# Designing a nanobody against ribosome-binding factor A

Target, ribosome-binding factor A from Legionellales: MSSSSKRVRRMADLIQREVSLILRQHVVDPRLQQLVITLVEMSPDLKSARILFTVPDAEMVDDVMQALTKASGFMRSQMAKTAELRYVPKLFFQYDAQLLQAERLSNLIDQVAPSAEQ

Starting nanobody, numbered sequentially along the chain: EVQLQASGGGFVQPGGSLRLSCAASGYDFSDAIMGWFRQAPGKEREFVSAIDLLLPDRTYYADSVKGRFTISRDNSKNTVYLQMNSLRAEDTATYYCAPASPYGRGFDPKDYKYWGQGTQVTVSS

Predicted structure:
Amino acid sequence: MSSSSKRVRRMADLIQREVSLILRQHVVDPRLQQLVITLVEMSPDLKSARILFTVPDAEMVDDVMQALTKASGFMRSQMAKTAELRYVPKLFFQYDAQLLQAERLSNLIDQVAPSAEQ
Amino acid sequence: EVQLQASGGGFVQPGGSLRLSCAASGYDFSDAIMGWFRQAPGKEREFVSAIDLLLPDRTYYADSVKGRFTISRDNSKNTVYLQMNSLRAEDTATYYCAPASPYGRGFDPKDYKYWGQGTQVTVSS
């Protein structure tokens, strides 16, 4: 694993932990109490984070997305205070549906097979 | 509401090439997965290609277009391109671009709510 890949992974792990703590400890919106963060993907420049989440019922997804959009600025402000980050990434939220999870696993299994892209 | 404009279609002979453009305005797409879809008369809309704007080395192609089509982006113009080479009659369709929904399940057209006007590609002798 390259040095830059290690840094991106460490930042992704940090963002996952900090967002999870903020949602549990500082956000009171009941729509956000059942979500689970499954993955954080960081842009290579560390300025943006895509945060994938699941909820118990797909019917909740629209309400949860609304609540996350509303809380995004607050979460970034809290991370600036508690995580001692020099730059807090912009947060983007995406529902981690079963098809997205299956696609992610398939791409990992096939990452050598499509060698035309390498 | 998001404004997406697909352009660059036309008439071309089999084996020819076209380059489609999708320009987005009024929205931050830095995390989006931008997709191309097509619909032939009497058929369902189908996935063609996509590019992840957060992780730009991540590109996707339908099996029917792999090796012939290339998706790319212009970082300075908020524009995604689809270079279509070695065109065949079966590629005749209206082509649409759309951002993947944050609520969606990959590249299923049924998960997309907003379709602009497409651009017609006709491949004929």

All structures and outcomes here come from computational prediction rather than measurement.

## S101L and R105A

Problem: Might the S101L/R105A mutant be expected to bind more poorly than its parent, the starting nanobody?

Solution: Yes, far poorer binding is expected. In the binder's CDR3 loop, Ser101 only grazes target Gln94, and Arg105 has no steady partner. The mutant cannot be placed confidently, which these sparse contacts do not explain. The parent stays.

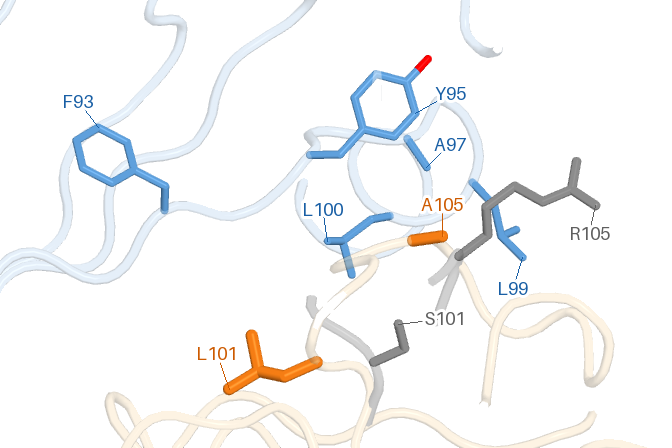
R105A and S101L near target Tyr95, Ala97 and Leu99, with old side chains gray, new ones orange and target residues blue. These views use one predicted model apiece and draw its polar contacts as dashes; some don't hold up in repeat predictions, and the text doesn't count them.

## D28N and D52S

Problem: Do D28N and D52S make the nanobody a less effective binder?

Solution: Yes, it is predicted to be far less effective, with no reliable pose. Asp28 in CDR1 and Asp52 in CDR2 form salt bridges with target Lys90 and Arg50, respectively. Neutral replacements cannot preserve these, a likely cost. Both changes are dropped.

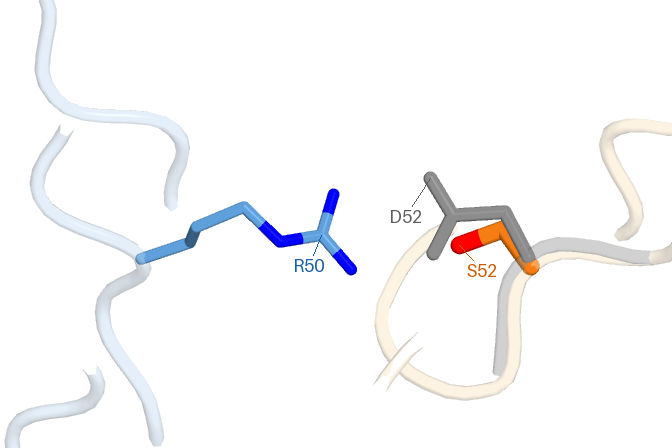
D52S, overlaid on the parent's pose, beside target Arg50.

## L54F and S101A

Problem: How should the L54F/S101A mutant rank against the parent?

Solution: Below it in predicted binding, so the parent stays. Leu54 in CDR2 lies against target Glu41, Ser43, Ser48 and Arg50. Phenylalanine also reaches target Met42, Ala49 and Phe92, but the pose shifts, and binder Ala101 has no steady partner. More contact need not mean a better fit.

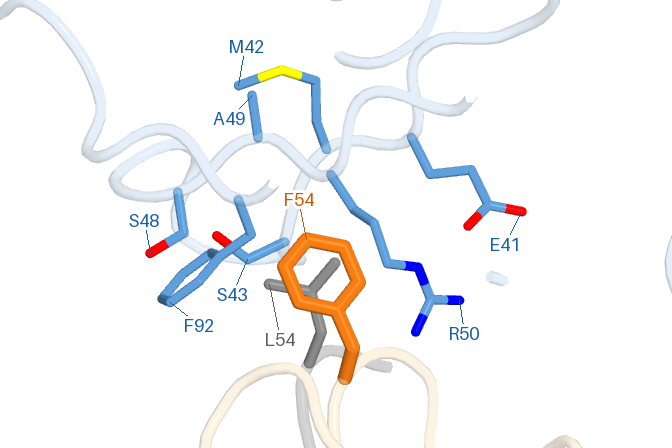
L54F among target Glu41, Ser48, Arg50 and Phe92.

## D31M, L54Y and F107K

Problem: Does the D31M/L54Y/F107K mutant outperform the parent?

Solution: No, it is predicted to underperform badly and is discarded. In the parent, CDR1's Asp31 contacts target Arg50 and Phe92, Leu54 packs alongside, and CDR3's Phe107 has no steady partner. Tyrosine may crowd the Leu54 site, but without a dependable pose the cause stays open.

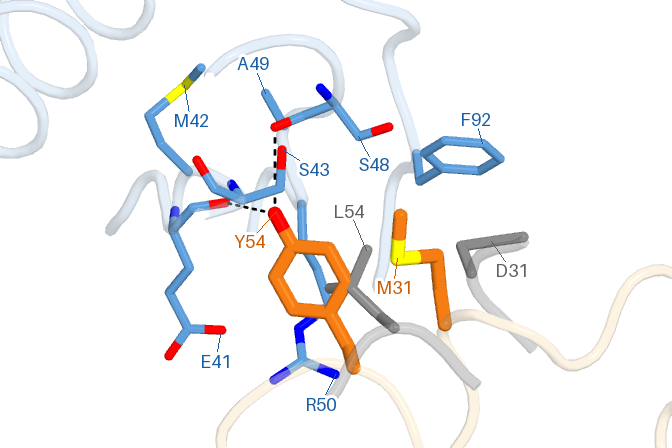
L54Y and D31M near target Glu41, Arg50 and Phe92.

## D52E, L55M and G104Q

Problem: Does combining D52E, L55M and G104Q help or hurt?

Solution: It hurts predicted binding greatly. Binder Asp52 pairs with target Arg50, Leu55 rests on target Glu41, and Gly104 brushes target Tyr95 and Ala97. Charge is preserved, so the longer side chains may be the difficulty. No convincing pose emerges, and the parent stays.

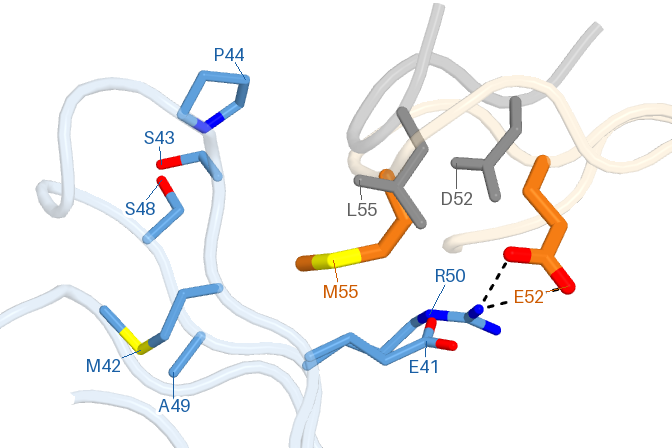
L55M and D52E near target Glu41 and Arg50.

## S101A and Y103I

Problem: Might the S101A/Y103I mutant bind more poorly?

Solution: Yes, poorer binding is expected, and it is set aside. Binder Ser101 makes little contact, but Tyr103 in CDR3 lies against the target's helical Val61, Asp62 and Met65. Isoleucine may fit that surface less well, though its placement is uncertain.

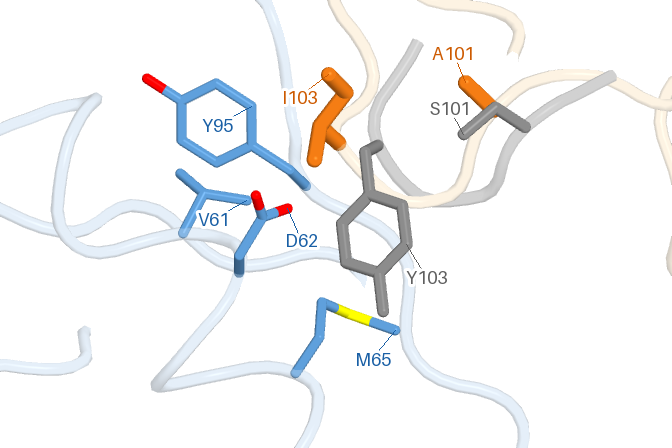
Y103I and S101A near target Val61, Asp62 and Met65.

## L55H and G106A

Problem: Do L55H and G106A render the binder less effective?

Solution: Yes, far less so in the prediction, which finds no secure pose. Binder Leu55 touches target Glu41, while Gly106 has no steady partner. Polar histidine might disturb packing, or alanine might restrict CDR3's shape. Neither is kept.

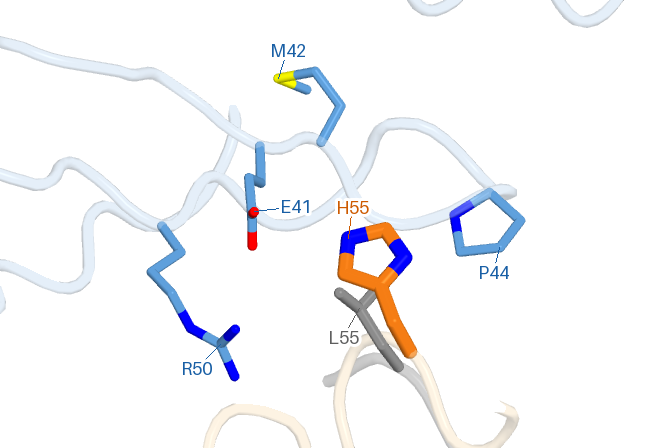
L55H near target Glu41, Pro44 and Arg50.

## D28I, L55Y and P102W

Problem: Where should the D28I/L55Y/P102W mutant rank?

Solution: Far below the parent in predicted binding, so it is dropped. Binder Pro102 rests on target Met65 and shares a backbone hydrogen bond with target Tyr95. Bulky rings here and at binder position 55 may fit poorly, while Ile28 cannot form the salt bridge to target Lys90. The new pose is unresolved.

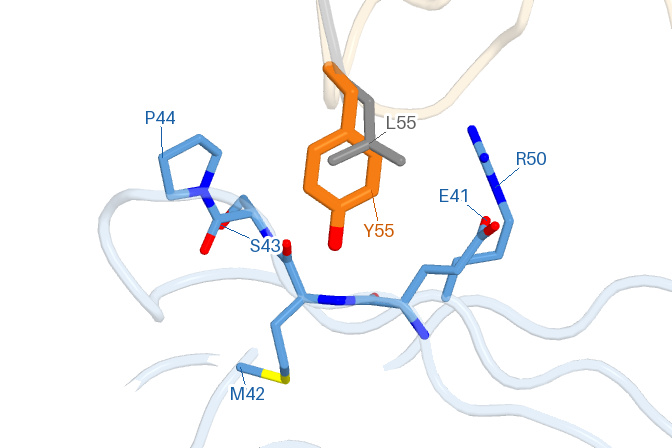
L55Y, overlaid on the parent's pose, near target Glu41 and Arg50.

## S30R and L54S

Problem: Is it fair to say that the S30R/L54S mutant outperforms the parent?

Solution: No, it is expected to fall far short and has no trustworthy pose. Binder Ser30 only skims target Ser48 and Phe92. Arginine might crowd that spot, while serine lacks the nonpolar bulk that binder Leu54 uses for packing. The parent stays.

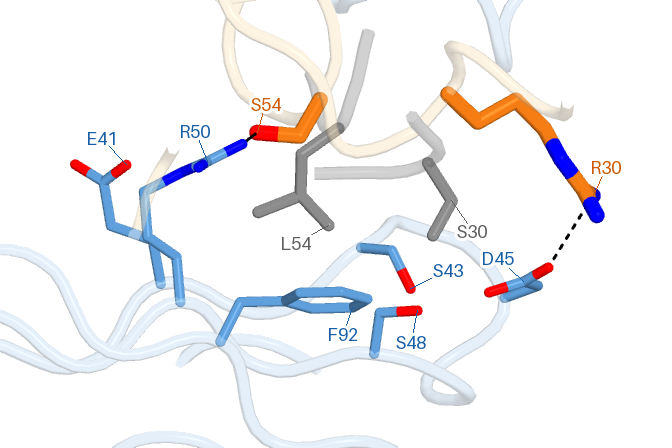
L54S and S30R near target Ser48, Arg50 and Phe92.

## S101G and Y103G

Problem: Do S101G and Y103G help or hurt?

Solution: They hurt predicted binding severely and are dropped. The binder loses the ring that meets target Val61, Asp62 and Met65, and the added glycines probably loosen CDR3. No clear pose remains.

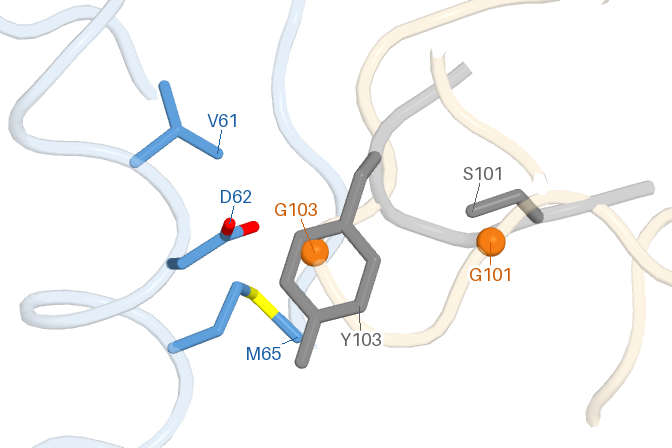
Y103G and S101G near target Val61, Asp62 and Met65.

## P102R and Y103G

Problem: Should we expect poorer binding from the P102R/Y103G mutant?

Solution: Yes, weaker binding is predicted, with an uncertain pose. Both original residues touch target Met65, so losing proline's rigidity and tyrosine's surface plausibly unsettles this patch. The parent stays.

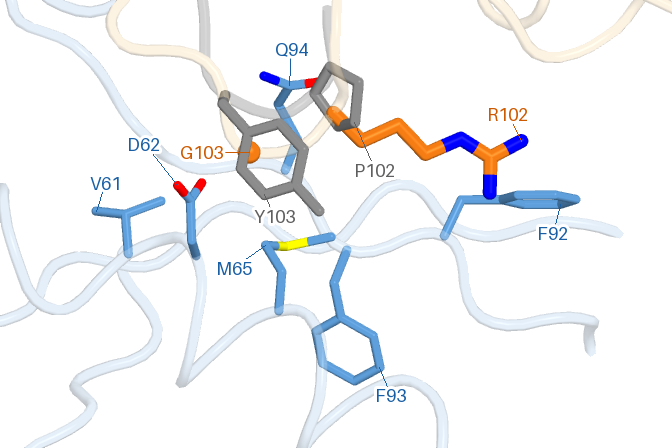
P102R and Y103G near target Val61, Met65 and Gln94.

## R58N and R105I

Problem: Do R58N and R105I make the binder less effective?

Solution: Yes, modelled binding is far weaker, and both are discarded. Arg58 in CDR2 forms a salt bridge with target Glu41, whereas binder Arg105 has no steady partner. Losing that bridge is a plausible cause, though there is no reliable pose to check.

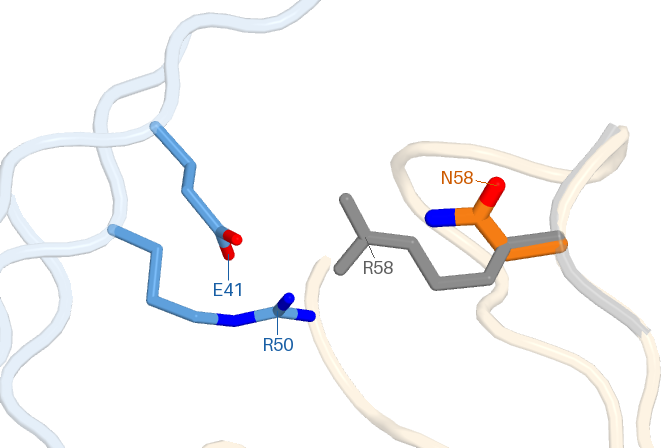
R58N, overlaid on the parent's pose, beside target Glu41 and Arg50.

## D31A and S101A

Problem: How should the D31A/S101A mutant rank against the parent?

Solution: Above it in predicted binding, making it the new parent. Binder Ala31 keeps the backbone hydrogen bond to target Arg50 and the contact with Phe92, suggesting that the acid is dispensable. Binder Asp28 and Leu54 gain packing against target Phe92 and Met42, respectively. However, Ala101 no longer grazes target Gln94, and Pro102 loses its bond to target Tyr95. Neither change can be credited alone.

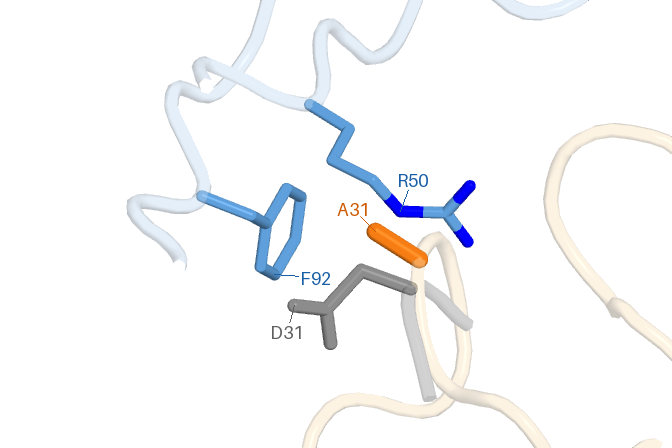
D31A beside target Arg50 and Phe92.

## L55V, A100L and Y112F

Problem: Does the L55V/A100L/Y112F mutant outperform this parent?

Solution: Yes, it is predicted to bind better, and all three changes carry forward. Binder Val55 still meets target Glu41, CDR3's new Leu100 gains a hydrophobic contact with the target's own Leu100, and position 112 remains without a steady partner. Binder Ile33, Pro56 and Asp57 also gain contacts with target Arg50, Pro44 and Gln111, respectively, so the benefit may be distributed.

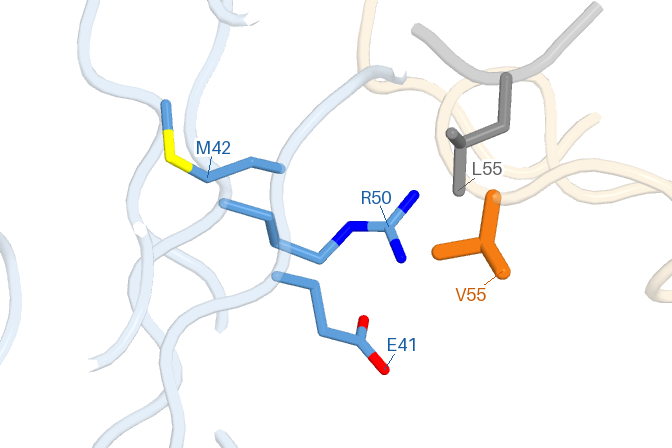
L55V near target Glu41, Met42 and Arg50.

## A31M and Y103T

Problem: Do A31M and Y103T help or hurt?

Solution: They help predicted binding, giving a new parent. Binder Met31 keeps alanine's contacts and extends to target Ser48 and Ala49. Compact Thr103 settles against target Val61 and Met65, which tyrosine by now only grazes. Binder Ile33 trades target Arg50 for Leu100, and binder Arg105 and Phe107 reach target Ala58 and Leu99, although binder Asp28 loses its contacts.

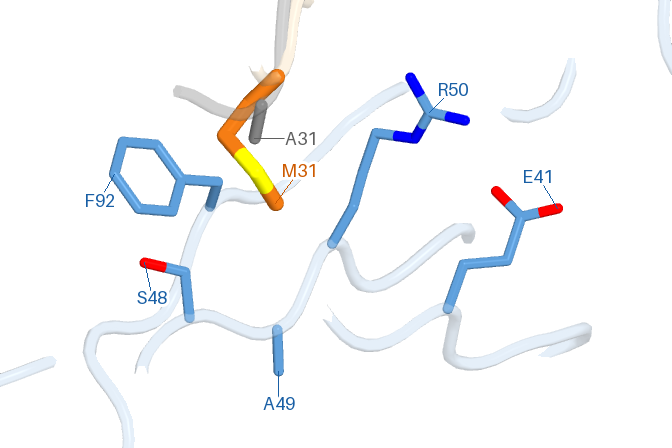
A31M near target Ser48, Ala49, Arg50 and Phe92.

## V55L and T103Y

Problem: Might the V55L/T103Y mutant be expected to bind more poorly?

Solution: Yes, poorer binding is expected, so the parent stays. Binder Leu55 meets target Glu41 more fully than valine now does, but Tyr103 merely brushes target Val61 and Met65. Losing threonine's closer fit may outweigh the gain.

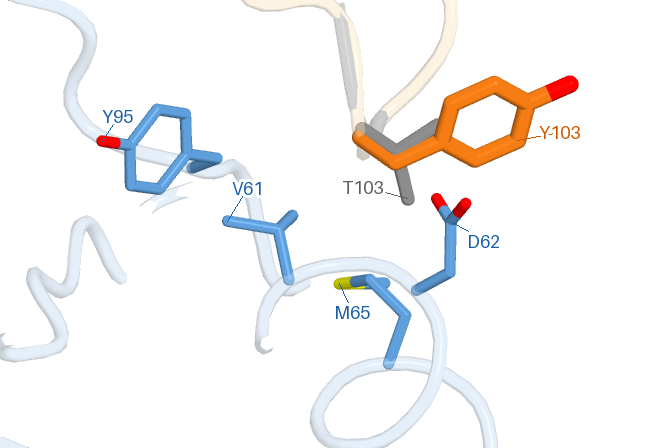
T103Y near target Val61, Asp62, Met65 and Tyr95.

## M31D and F107Y

Problem: Do M31D and F107Y render the binder less effective?

Solution: Yes, it is predicted to be far less effective, and its pose differs. Binder Asp31 retains contact with target Arg50 and Phe92 but loses Ser48 and Ala49, while Tyr107 loses target Leu99. Added polarity may suit these packing sites poorly. Neither change is kept.

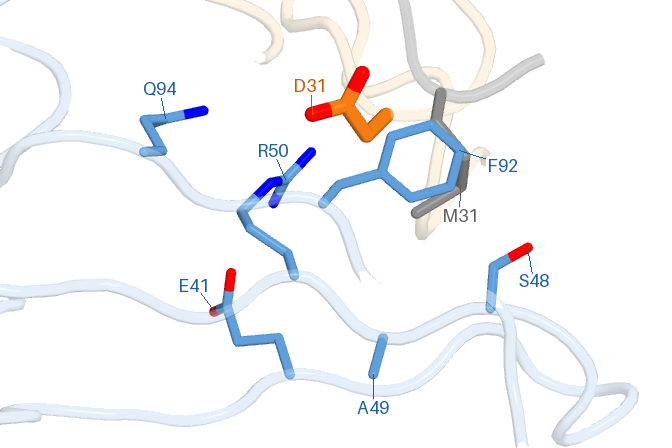
M31D near target Ser48, Ala49, Arg50 and Phe92.

## L100T and R105Y

Problem: Where should the L100T/R105Y mutant rank?

Solution: Below the parent in predicted binding, so it is dropped. Binder Arg105 now forms a salt bridge with target Glu59, hydrogen bonds to Ala58's backbone and lies against Ala58 and Tyr95. Tyrosine exchanges all this for packing on target Gln98. Binder Thr100 loses leucine's light touch on target Gln94, and binder Ala101 and Pro102 lose their hydrogen bonds to it. New contacts from binder Arg58 and Tyr60 to target Glu103 apparently do not compensate.

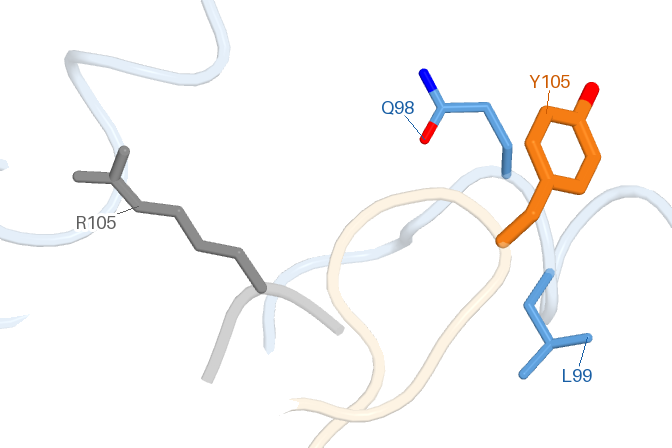
R105Y near target Gln98 and Leu99, with the parent overlaid on the new pose.

## What this target wants

The best design carries D31M, L55V, A100L, S101A, Y103T and Y112F. It has a confidently modelled interface and is predicted to bind far better than the start.

Final nanobody: EVQLQASGGGFVQPGGSLRLSCAASGYDFSMAIMGWFRQAPGKEREFVSAIDLLVPDRTYYADSVKGRFTISRDNSKNTVYLQMNSLRAEDTATYYCAPLAPTGRGFDPKDFKYWGQGTQVTVSS

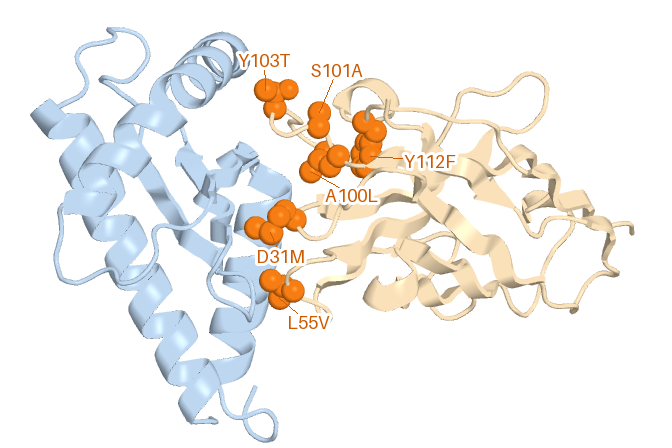
The final complex, with the target pale blue, the binder pale orange and side chains that differ from the start as orange spheres.

Along the target's strands, the predictions favor flexible, nonpolar methionine at binder position 31 and leucine at 54, both against target Arg50. They also favor complementary charges, with binder Asp52 facing target Arg50 and binder Arg58 facing target Glu41.

In CDR3, they favor small Ala101 and rigid Pro102, whose backbones hydrogen bond to target Gln94, compact Thr103 against target Val61 and Met65, and positive Arg105 beside target Glu59. Binder Ile33, Tyr60 and Phe107 supply hydrophobic cover for the helix bearing target Leu99 and Leu100.

The predictions disfavor neutralizing those salt bridges, placing aromatic rings at binder positions 54 or 55, shrinking 54 to serine, or stripping 103 to glycine. Because every mutant combines changes, each single-position preference remains an inference.